A tryptophan on a helix, with leucines and an arginine nearby and acidic residues along the same helix, marked the binding site on this SnoaL-like domain-containing protein from a Syntrophomonadaceae bacterium. The binder was an antibody Fv. All structures and binding outcomes here were computed; none was measured.

Target: MGNEKRENLIIKLAMNFDNDLESKNLEKLPAYFSDDCQIELLGRTLKGREGIGEWLAWLFDNYDELRFVIINVIVKGNILFEEYAFSAVTSDGTKIQSRQAEVIEFDQCNKIRNLRLYFDRIDFAGNLLQHSVSKQEAATIK

Starting Fv: VH: EVQLQQSGAELVKPGASVKLSCTASGFTFDMGSYHWVKQRPEKGLEWIGRISFLPLSTKYDPKFQDKATITADTSSNTAYLQLSSLTSEDTAVYYCAGREFTPFYYWGQGTTLTVSS VL: DIQMTQSPASLSASVGETVTITCRASGNIIIFLAWYQQKQGKSPQLLVYNAKRLKDGVPSRFSGSGSGTQYSLKINSLQPEDFGSYYCQHTLITPFTFGGGTKLEIK

Here is the predicted structure of the unmutated complex.
């Protein structure tokens, strides 16, 4: 398979993966990954399909809605760089918006071997800050 | 290493409210959550609800939606369970448990609540 | 909401025997099932998570199995310290309900 054909297939796989994330297809999502896969985020590494499954279950428990709007996709060889706008609604109705980047390395079978996710964790702390702000602190901010 | 320390036993009258606490040491709950579990001998273990911190959100079993309020103080790594309008059915041991990606890896020692007229 | 049906409710067995406890979920929980042991007067302790994975330090005589809606905990060659209560719990989507429990008594 030529590089351009493989790169187009990788883009299609990434789009399908995003669609399955938005539909919360937890049964199908682990199959996108190799058995020795890793996800890296927030200084943590999750290993193997079981670690992926645990992360996805956590993600779907915390958010009622997930949406990805692709901004940029660049593929070189077996590596995909993706920038997107993430939006979600938490289980208690708070809206989250985060500009994120991810780097995905595919293996020779076009399974995800490594996924590195980059985002500002402050994007997700907004409702925590609102929830914990004291009346004194709120008065000072005014 | 990781410890969940719960507040002491409570004896309260029907109709009152009580607030139980659970303080973590040895890890932070950046990606984790505090869970509350009720145990009466004849009923086994009942999941009450949880609070997560990033994002901040709560969820409850519908059976406890009007009974329980779960809150947290992130600066002290402490979660709270408030129970309102207490009845004899609220007499139980209440556990807190900590979860990151593995379920309920850490458990507190339990807090006995006795509701007695 | 997913409900867990655990059986048997009580079980008596001798040291050295092999026992099996089962849990059925009312809906597909894929593999997101945990098993807990609780000794009298103590907090529950995690034994197995994600259906098959032993918590560090749990003896290999414990094993979990299952997927979808049917799950089992097997205890090979029972030891005196294994008596107590056992609970399953699903951990896929809230509420994270427990099974009714199994009281294991060693004869």
């Amino acid at each position: 398979m030529g590089n351009e054909k493989r790169e187009n297939l990788i883009i299609k796989l990434a789009m399908n993966f995003d669609n399955d994330l938005e539909s919360k297809n937890l049964e199908k999502l682990p199959a996108y990954f190799s058995d020795d896969c890793q996800i890296e985020l927030l200084g943590r590494t999750l290993k193997g399909r079981e670690g992926i499954g645990e992360w996805l279950a956590w993600l779907f428990d915390n958010y009622d809605e997930l949406r990805f709007v692709i901004i940029n996709v660049i593929v070189k060889g077996n590596i995909l760089f993706e920038e997107y706008a993430f939006s979600a609604v938490t289980s208690d109705g708070t809206k989250i918006q985060s500009r994120q980047a991810e780097v995905i390395e595919f293996d020779q079978c076009n399974k995800i071997r490594n996924l590195r996710l980059y985002f500002d964790r402050i994007d997700f702390a907004g409702n925590l800050l609102q929830h914990s702000v004291s009346k004194q602190e709120a008065a000072t901010i005014k | 290493e990781v410890q969940l320390q719960q507040s002491g036993a409570e004896l309260v009258k029907p109709g009152a409210s009580v607030k139980l606490s659970c303080t973590a040491s040895g890890f932070t709950f950046d990606m984790g959550s505090y869970h509350w579990v009720k145990q009466r001998p004849e009923k086994g273990l009942e999941w009450i609800g949880r609070i997560s911190f990033l994002p901040l959100s709560t969820k409850y079993d519908p059976k406890f939606q009007d009974k329980a309020t779960i809150t947290a103080d992130t600066s002290s790594n402490t979660a709270y369970l408030q129970l309102s309008s207490l009845t004899s059915e609220d007499t139980a041991v209440y556990y807190c448990a900590g979860r990151e990606f593995t379920p309920f890896y850490y458990w507190g020692q339990g807090t006995t609540l006795t509701v007695s007229s | 909401d997913i409900q867990m049906t655990q059986s048997p409710a009580s079980l008596s067995a001798s040291v050295g025997e092999t026992v099996t406890i089962t849990c059925r979920a009312s809906g597909n929980i894929i593999i997101f099932l945990a098993w807990y042991q609780q000794k009298q007067g103590k907090s529950p302790q995690l034994l197995v998570y994600n259906a098959k994975r032993l918590k560090d330090g749990v003896p290999s005589r414990f094993s979990g199995s299952g997927s979808g809606t049917q799950y089992s905990l097997k205890i090979n060659s029972l030891q005196p310290e294994d008596f107590g209560s056992y609970y399953c719990q699903h951990t896929l989507i809230t509420p994270f309900t427990f099974g009714g429990g199994t009281k294991l008594e060693i004869k």

H: and L: mark heavy- and light-chain residues, numbered sequentially along each chain, and target residues have no prefix. Each variant was compared with the parent sequence, the best design up to that point.

## Variant 1: L:Asn50

L:Asn50Arg reduced predicted binding. The CDR-L2 asparagine had rested against Glu54 and hydrogen-bonded to it. Arginine might seem to suit an acidic helix, but its length may have been awkward here. The variant could not be placed reliably, leaving the cause uncertain.

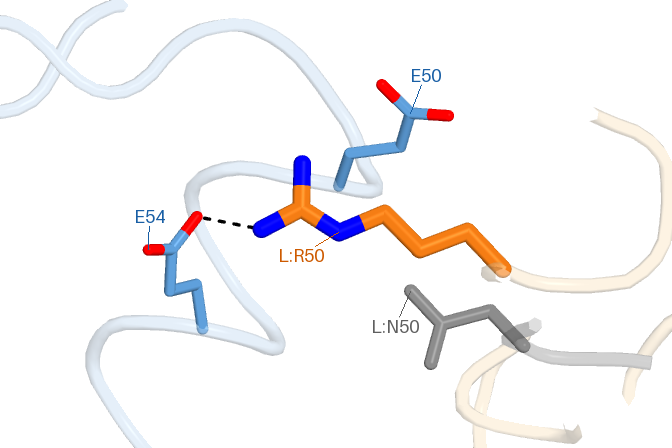
L:Asn50Arg near Glu50 and Glu54, with the old side chain in gray, the new one in orange and target residues in blue. Only one of the repeated predictions is pictured each time, with dashes for its possible hydrogen bonds; only those that persist from model to model count as bonds in the text.

## Variant 2: L:Leu92

L:Leu92Asn gave a poorer predicted binder. The CDR-L3 leucine had only grazed Leu26 and Ala57, and the new complex was too uncertain to interpret. A polar amide may have been a poor match for those nonpolar neighbours.

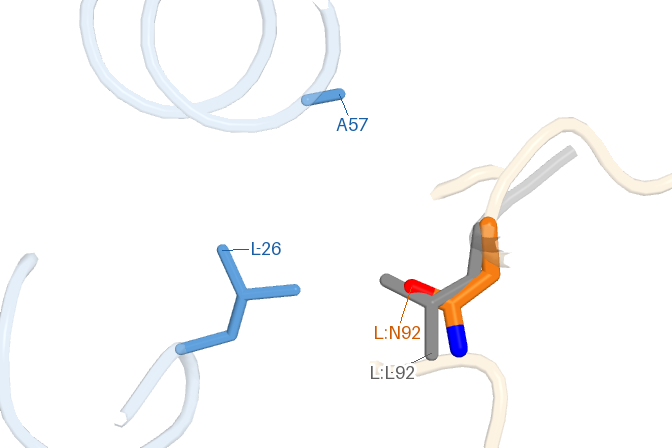
L:Leu92Asn beside Leu26 and Ala57.

## Variant 3: H:Lys59

With H:Lys59Leu, predicted binding fell. The CDR-H2 lysine had formed a salt bridge with Asp61, hydrogen-bonded to its backbone and leaned on Ser91. Leucine can make neither polar interaction, a likely explanation, although no dependable model emerged.

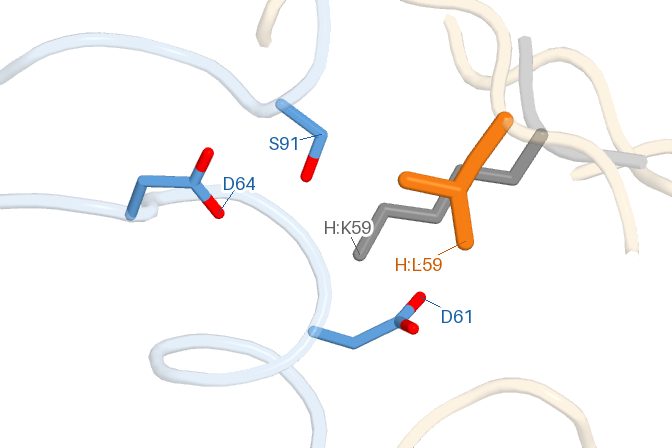
H:Lys59Leu with Asp61, Asp64 and Ser91.

## Variant 4: L:Ile30

L:Ile30Tyr improved predicted binding and entered the parent sequence. Both side chains lay against Leu26 and Glu27, but the broader ring may have covered that loop better from CDR-L1. Elsewhere, H:Phe101 gained contact with Trp58 and H:Arg50 bonded to the Asp61 backbone, while L:Asn28 lost its hydrogen bond to Glu27, so the benefit may have been partly indirect.

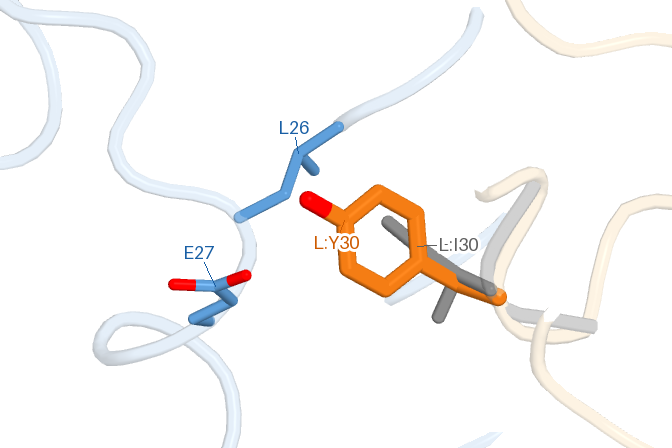
L:Ile30Tyr beside Leu26 and Glu27.

## Variant 5: H:Lys59 and L:Asn28

H:Lys59Thr+L:Asn28Tyr was a much poorer predicted binder, with no trustworthy placement on the target. In the parent sequence, the lysine had bridged both Asp61 and Asp64, whereas the CDR-L1 asparagine only brushed Glu27. Losing the positive charge again was the likelier cause, but the tyrosine was never tested alone.

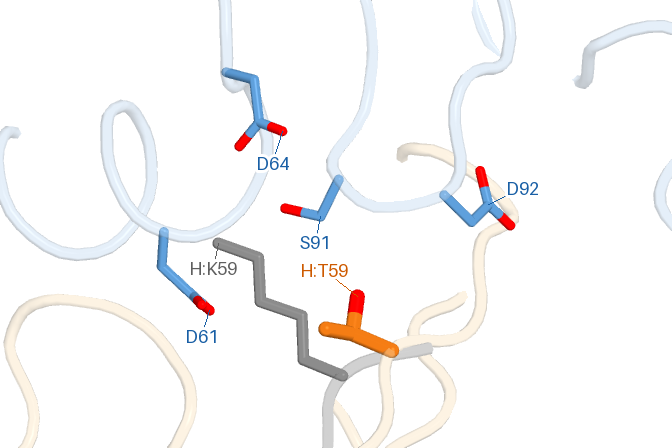
H:Lys59Thr with Asp61, Asp64, Ser91 and Asp92.

## Variant 6: H:Pro55 and H:Phe101

H:Pro55Glu+H:Phe101Asn sharply reduced predicted binding. The CDR-H2 proline had nestled against Asn62, Tyr63 and Thr90, and the CDR-H3 phenylalanine against Arg44, Leu46, Glu54, Trp55 and Trp58. Polar replacements probably weakened both areas of packing, but the model was unreliable and their effects could not be separated.

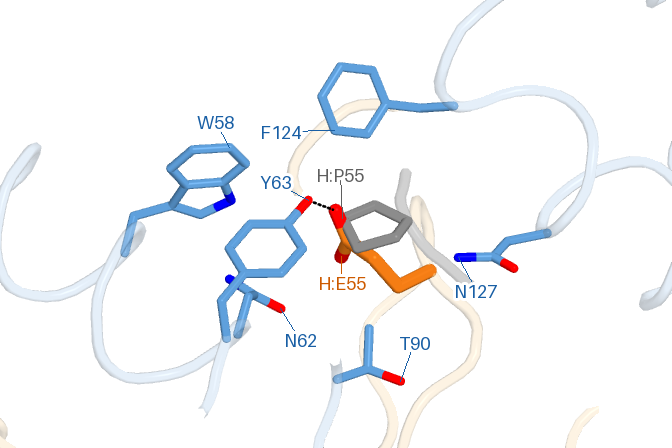
H:Pro55Glu among Trp58, Asn62, Tyr63, Thr90, Phe124 and Asn127.

## Variant 7: L:Thr94

L:Thr94Ser made a far better predicted binder and was carried forward. Threonine in CDR-L3 had scarcely reached Asp61, whereas serine hydrogen-bonded to it through both backbone and side chain. Removing the methyl group plausibly let the loop approach the carboxylate more closely. H:Thr58 also gained a hydrogen bond to Asp92, although H:Lys59 lost its bond to the Asp61 backbone.

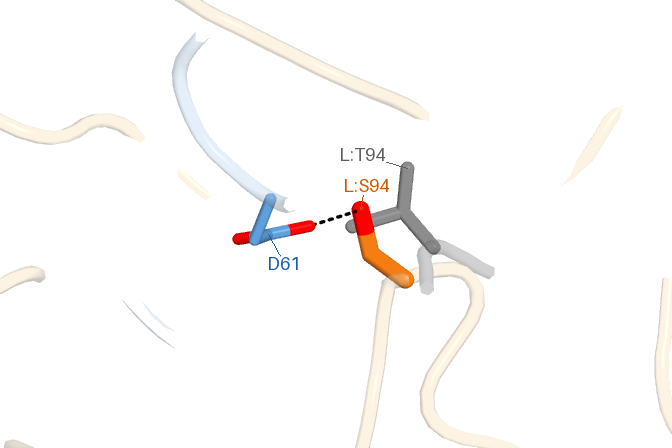
L:Thr94Ser next to Asp61.

## Variant 8: H:Met31 and H:Thr102

Predicted binding improved with H:Met31Phe+H:Thr102Gly, and both mutations joined the parent sequence. The CDR-H1 phenylalanine kept methionine's contacts with Leu42, Arg44 and Trp58 and added Leu41, suggesting that a ring filled this largely hydrophobic patch more fully. In CDR-H3, glycine made only marginal contact with Glu54, as threonine had, but may have altered the loop's flexibility. Neither mutation could be credited alone.

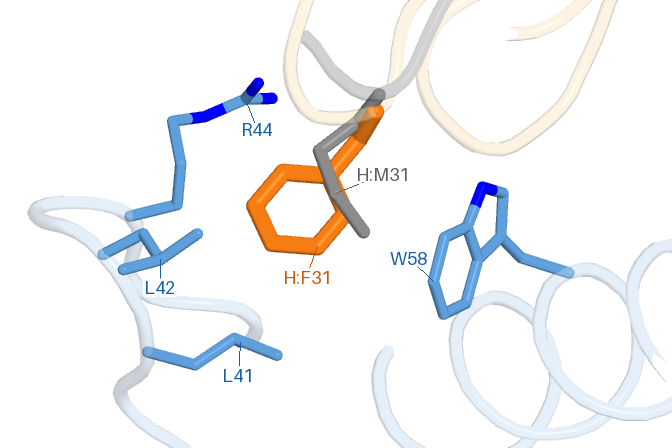
H:Met31Phe among Leu41, Leu42, Arg44 and Trp58.

## Variant 9: H:Ser57

H:Ser57Asp left predicted binding essentially unchanged and was not kept. The CDR-H2 serine had simply rested on Thr90, while aspartate made hydrogen bonds along Thr90, Ser91 and Asp92. Repulsion from Asp92 may have offset them, as may the loss of contacts between H:Pro55 and Ile96 and between H:Phe101 and Arg44.

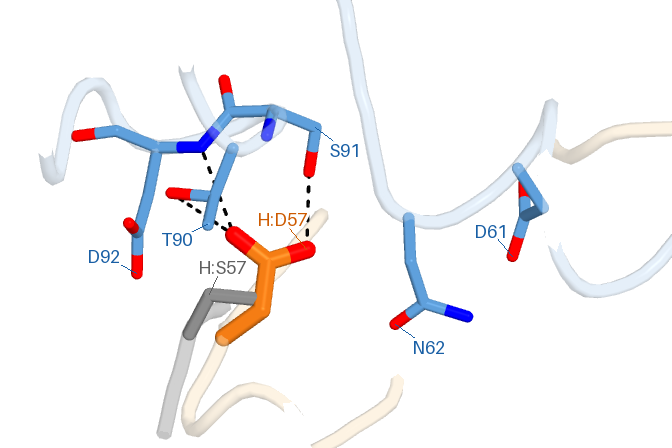
H:Ser57Asp with Asp61, Asn62, Thr90, Ser91 and Asp92.

## Variant 10: H:Leu56

H:Leu56Ser made no appreciable difference to predicted binding, so the parent sequence stood. Serine touched Leu128 as leucine had, suggesting that this CDR-H2 position did not need a large hydrophobic group. Elsewhere, new polar contacts with Arg44 and Ser91 accompanied lost packing at Ile96 and Arg44.

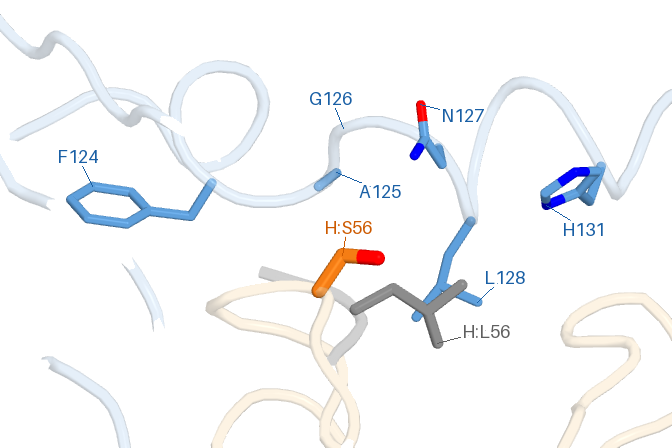
H:Leu56Ser near Phe124, Ala125, Gly126, Asn127, Leu128 and His131.

## Variant 11: L:Leu92

After L:Leu92Phe, predicted binding was about the same, and leucine was retained. The ring sat more fully against Leu26 and Ala57, while H:Pro55 lost contact with Ile96 and H:Lys59 with Ser91. Taken with the asparagine result, this suggested that nonpolar character mattered more here than size.

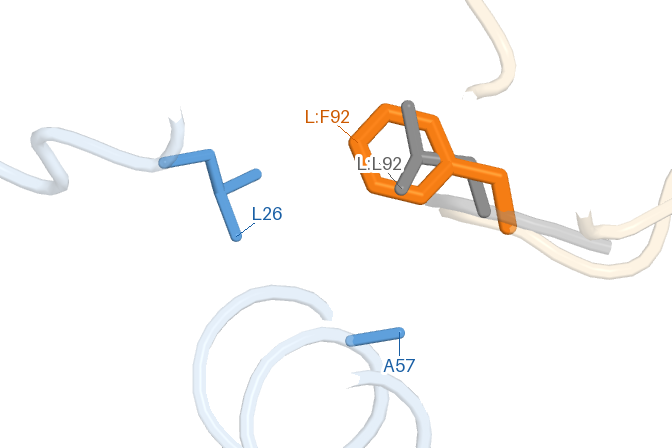
L:Leu92Phe beside Leu26 and Ala57.

## Variant 12: H:Ser57

H:Ser57Arg yielded a poorer predicted binder. Arginine kept serine's Thr90 contact and added a salt bridge to Asp64, plus hydrogen bonds to Ser91 and the backbones of Asp61 and Asn62. However, H:Thr58 lost its bond to Asp92, H:Lys59 its Ser91 contact and L:Asn50 its bond to Glu50. Accommodating the long side chain may have cost more than it gained, though the contacts alone did not settle this.

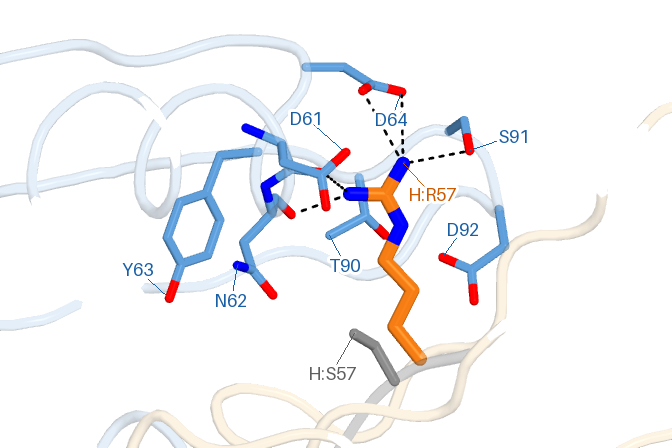
H:Ser57Arg among Asp61, Asn62, Tyr63, Asp64, Thr90, Ser91 and Asp92.

## Variant 13: H:Phe101

Predicted binding dropped steeply with H:Phe101Asp. Aspartate formed a salt bridge with Arg44 but gave up the ring's packing against Leu46, Glu54, Trp55 and Trp58. Neighbouring H:Glu100 lost its own bridge to Arg44, so one ion pair merely replaced another. Like the earlier variant containing asparagine here, this pointed to a need for a large hydrophobic side chain.

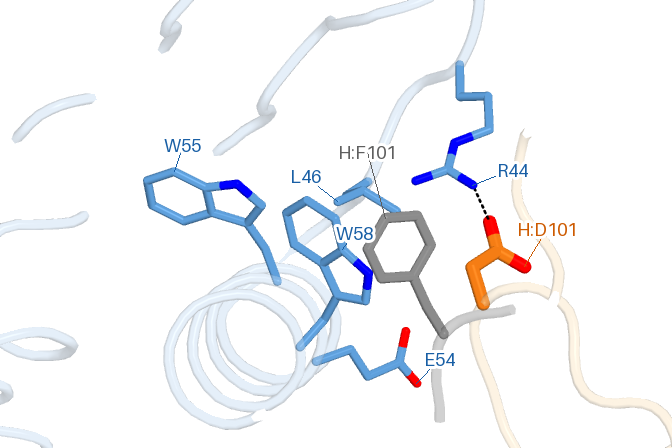
H:Phe101Asp with Arg44, Leu46, Glu54, Trp55 and Trp58.

## Variant 14: H:Leu54 and L:Phe32

H:Leu54Tyr+L:Phe32Trp reduced predicted binding. The CDR-H2 leucine had fitted against Trp58, Phe119 and Phe124, with a backbone hydrogen bond to Tyr63. Tyrosine kept only Phe124 and lay toward Arg121 and Ala125, perhaps too large for the aromatic recess. The CDR-L1 tryptophan kept phenylalanine's contacts with Gly53 and Glu54 and added Glu50. The lost contacts made tyrosine the stronger suspect, but neither mutation was isolated.

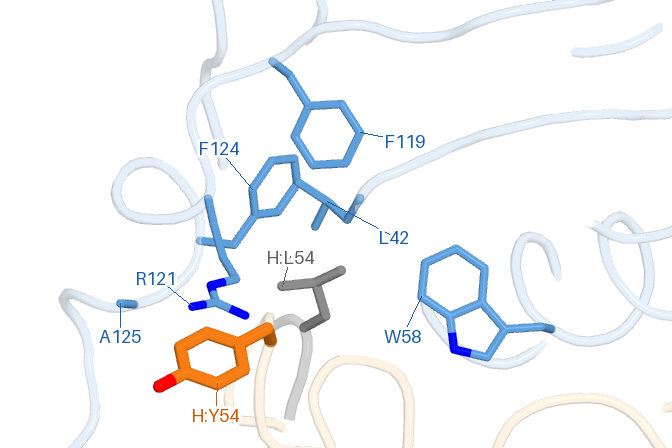
H:Leu54Tyr among Leu42, Trp58, Phe119, Arg121, Phe124 and Ala125.

## What the predictions favor

The best design carried L:Ile30Tyr+L:Thr94Ser+H:Met31Phe+H:Thr102Gly. It was a far better predicted binder than the starting Fv, with a confidently modelled interface.

Final Fv: VH: EVQLQQSGAELVKPGASVKLSCTASGFTFDFGSYHWVKQRPEKGLEWIGRISFLPLSTKYDPKFQDKATITADTSSNTAYLQLSSLTSEDTAVYYCAGREFGPFYYWGQGTTLTVSS VL: DIQMTQSPASLSASVGETVTITCRASGNIYIFLAWYQQKQGKSPQLLVYNAKRLKDGVPSRFSGSGSGTQYSLKINSLQPEDFGSYYCQHTLISPFTFGGGTKLEIK

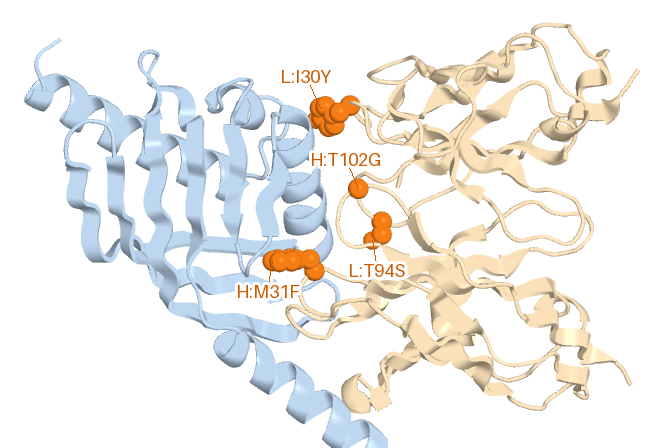
The final complex, with the target in pale blue, the binder in pale orange and side chains that differ from the start as orange spheres.

The predictions favor hydrophobic packing around Trp58: aromatic rings at H:101 and probably H:31, with leucine at H:54 and proline at H:55 retained, though those last three were changed only in pairs. Asp61 is the polar centre, served by lysine at H:59, arginine at H:50 and a small hydroxyl side chain at L:94. Near Leu26, the models favor tyrosine at L:30 and a nonpolar residue at L:92, while asparagine at L:50 suits Glu50 and Glu54. H:56 appears tolerant of a smaller side chain.

They argue against removing the charge at H:59, trading the H:101 ring for a small polar group, or placing arginine at L:50 or H:57 merely because acidic residues lie nearby.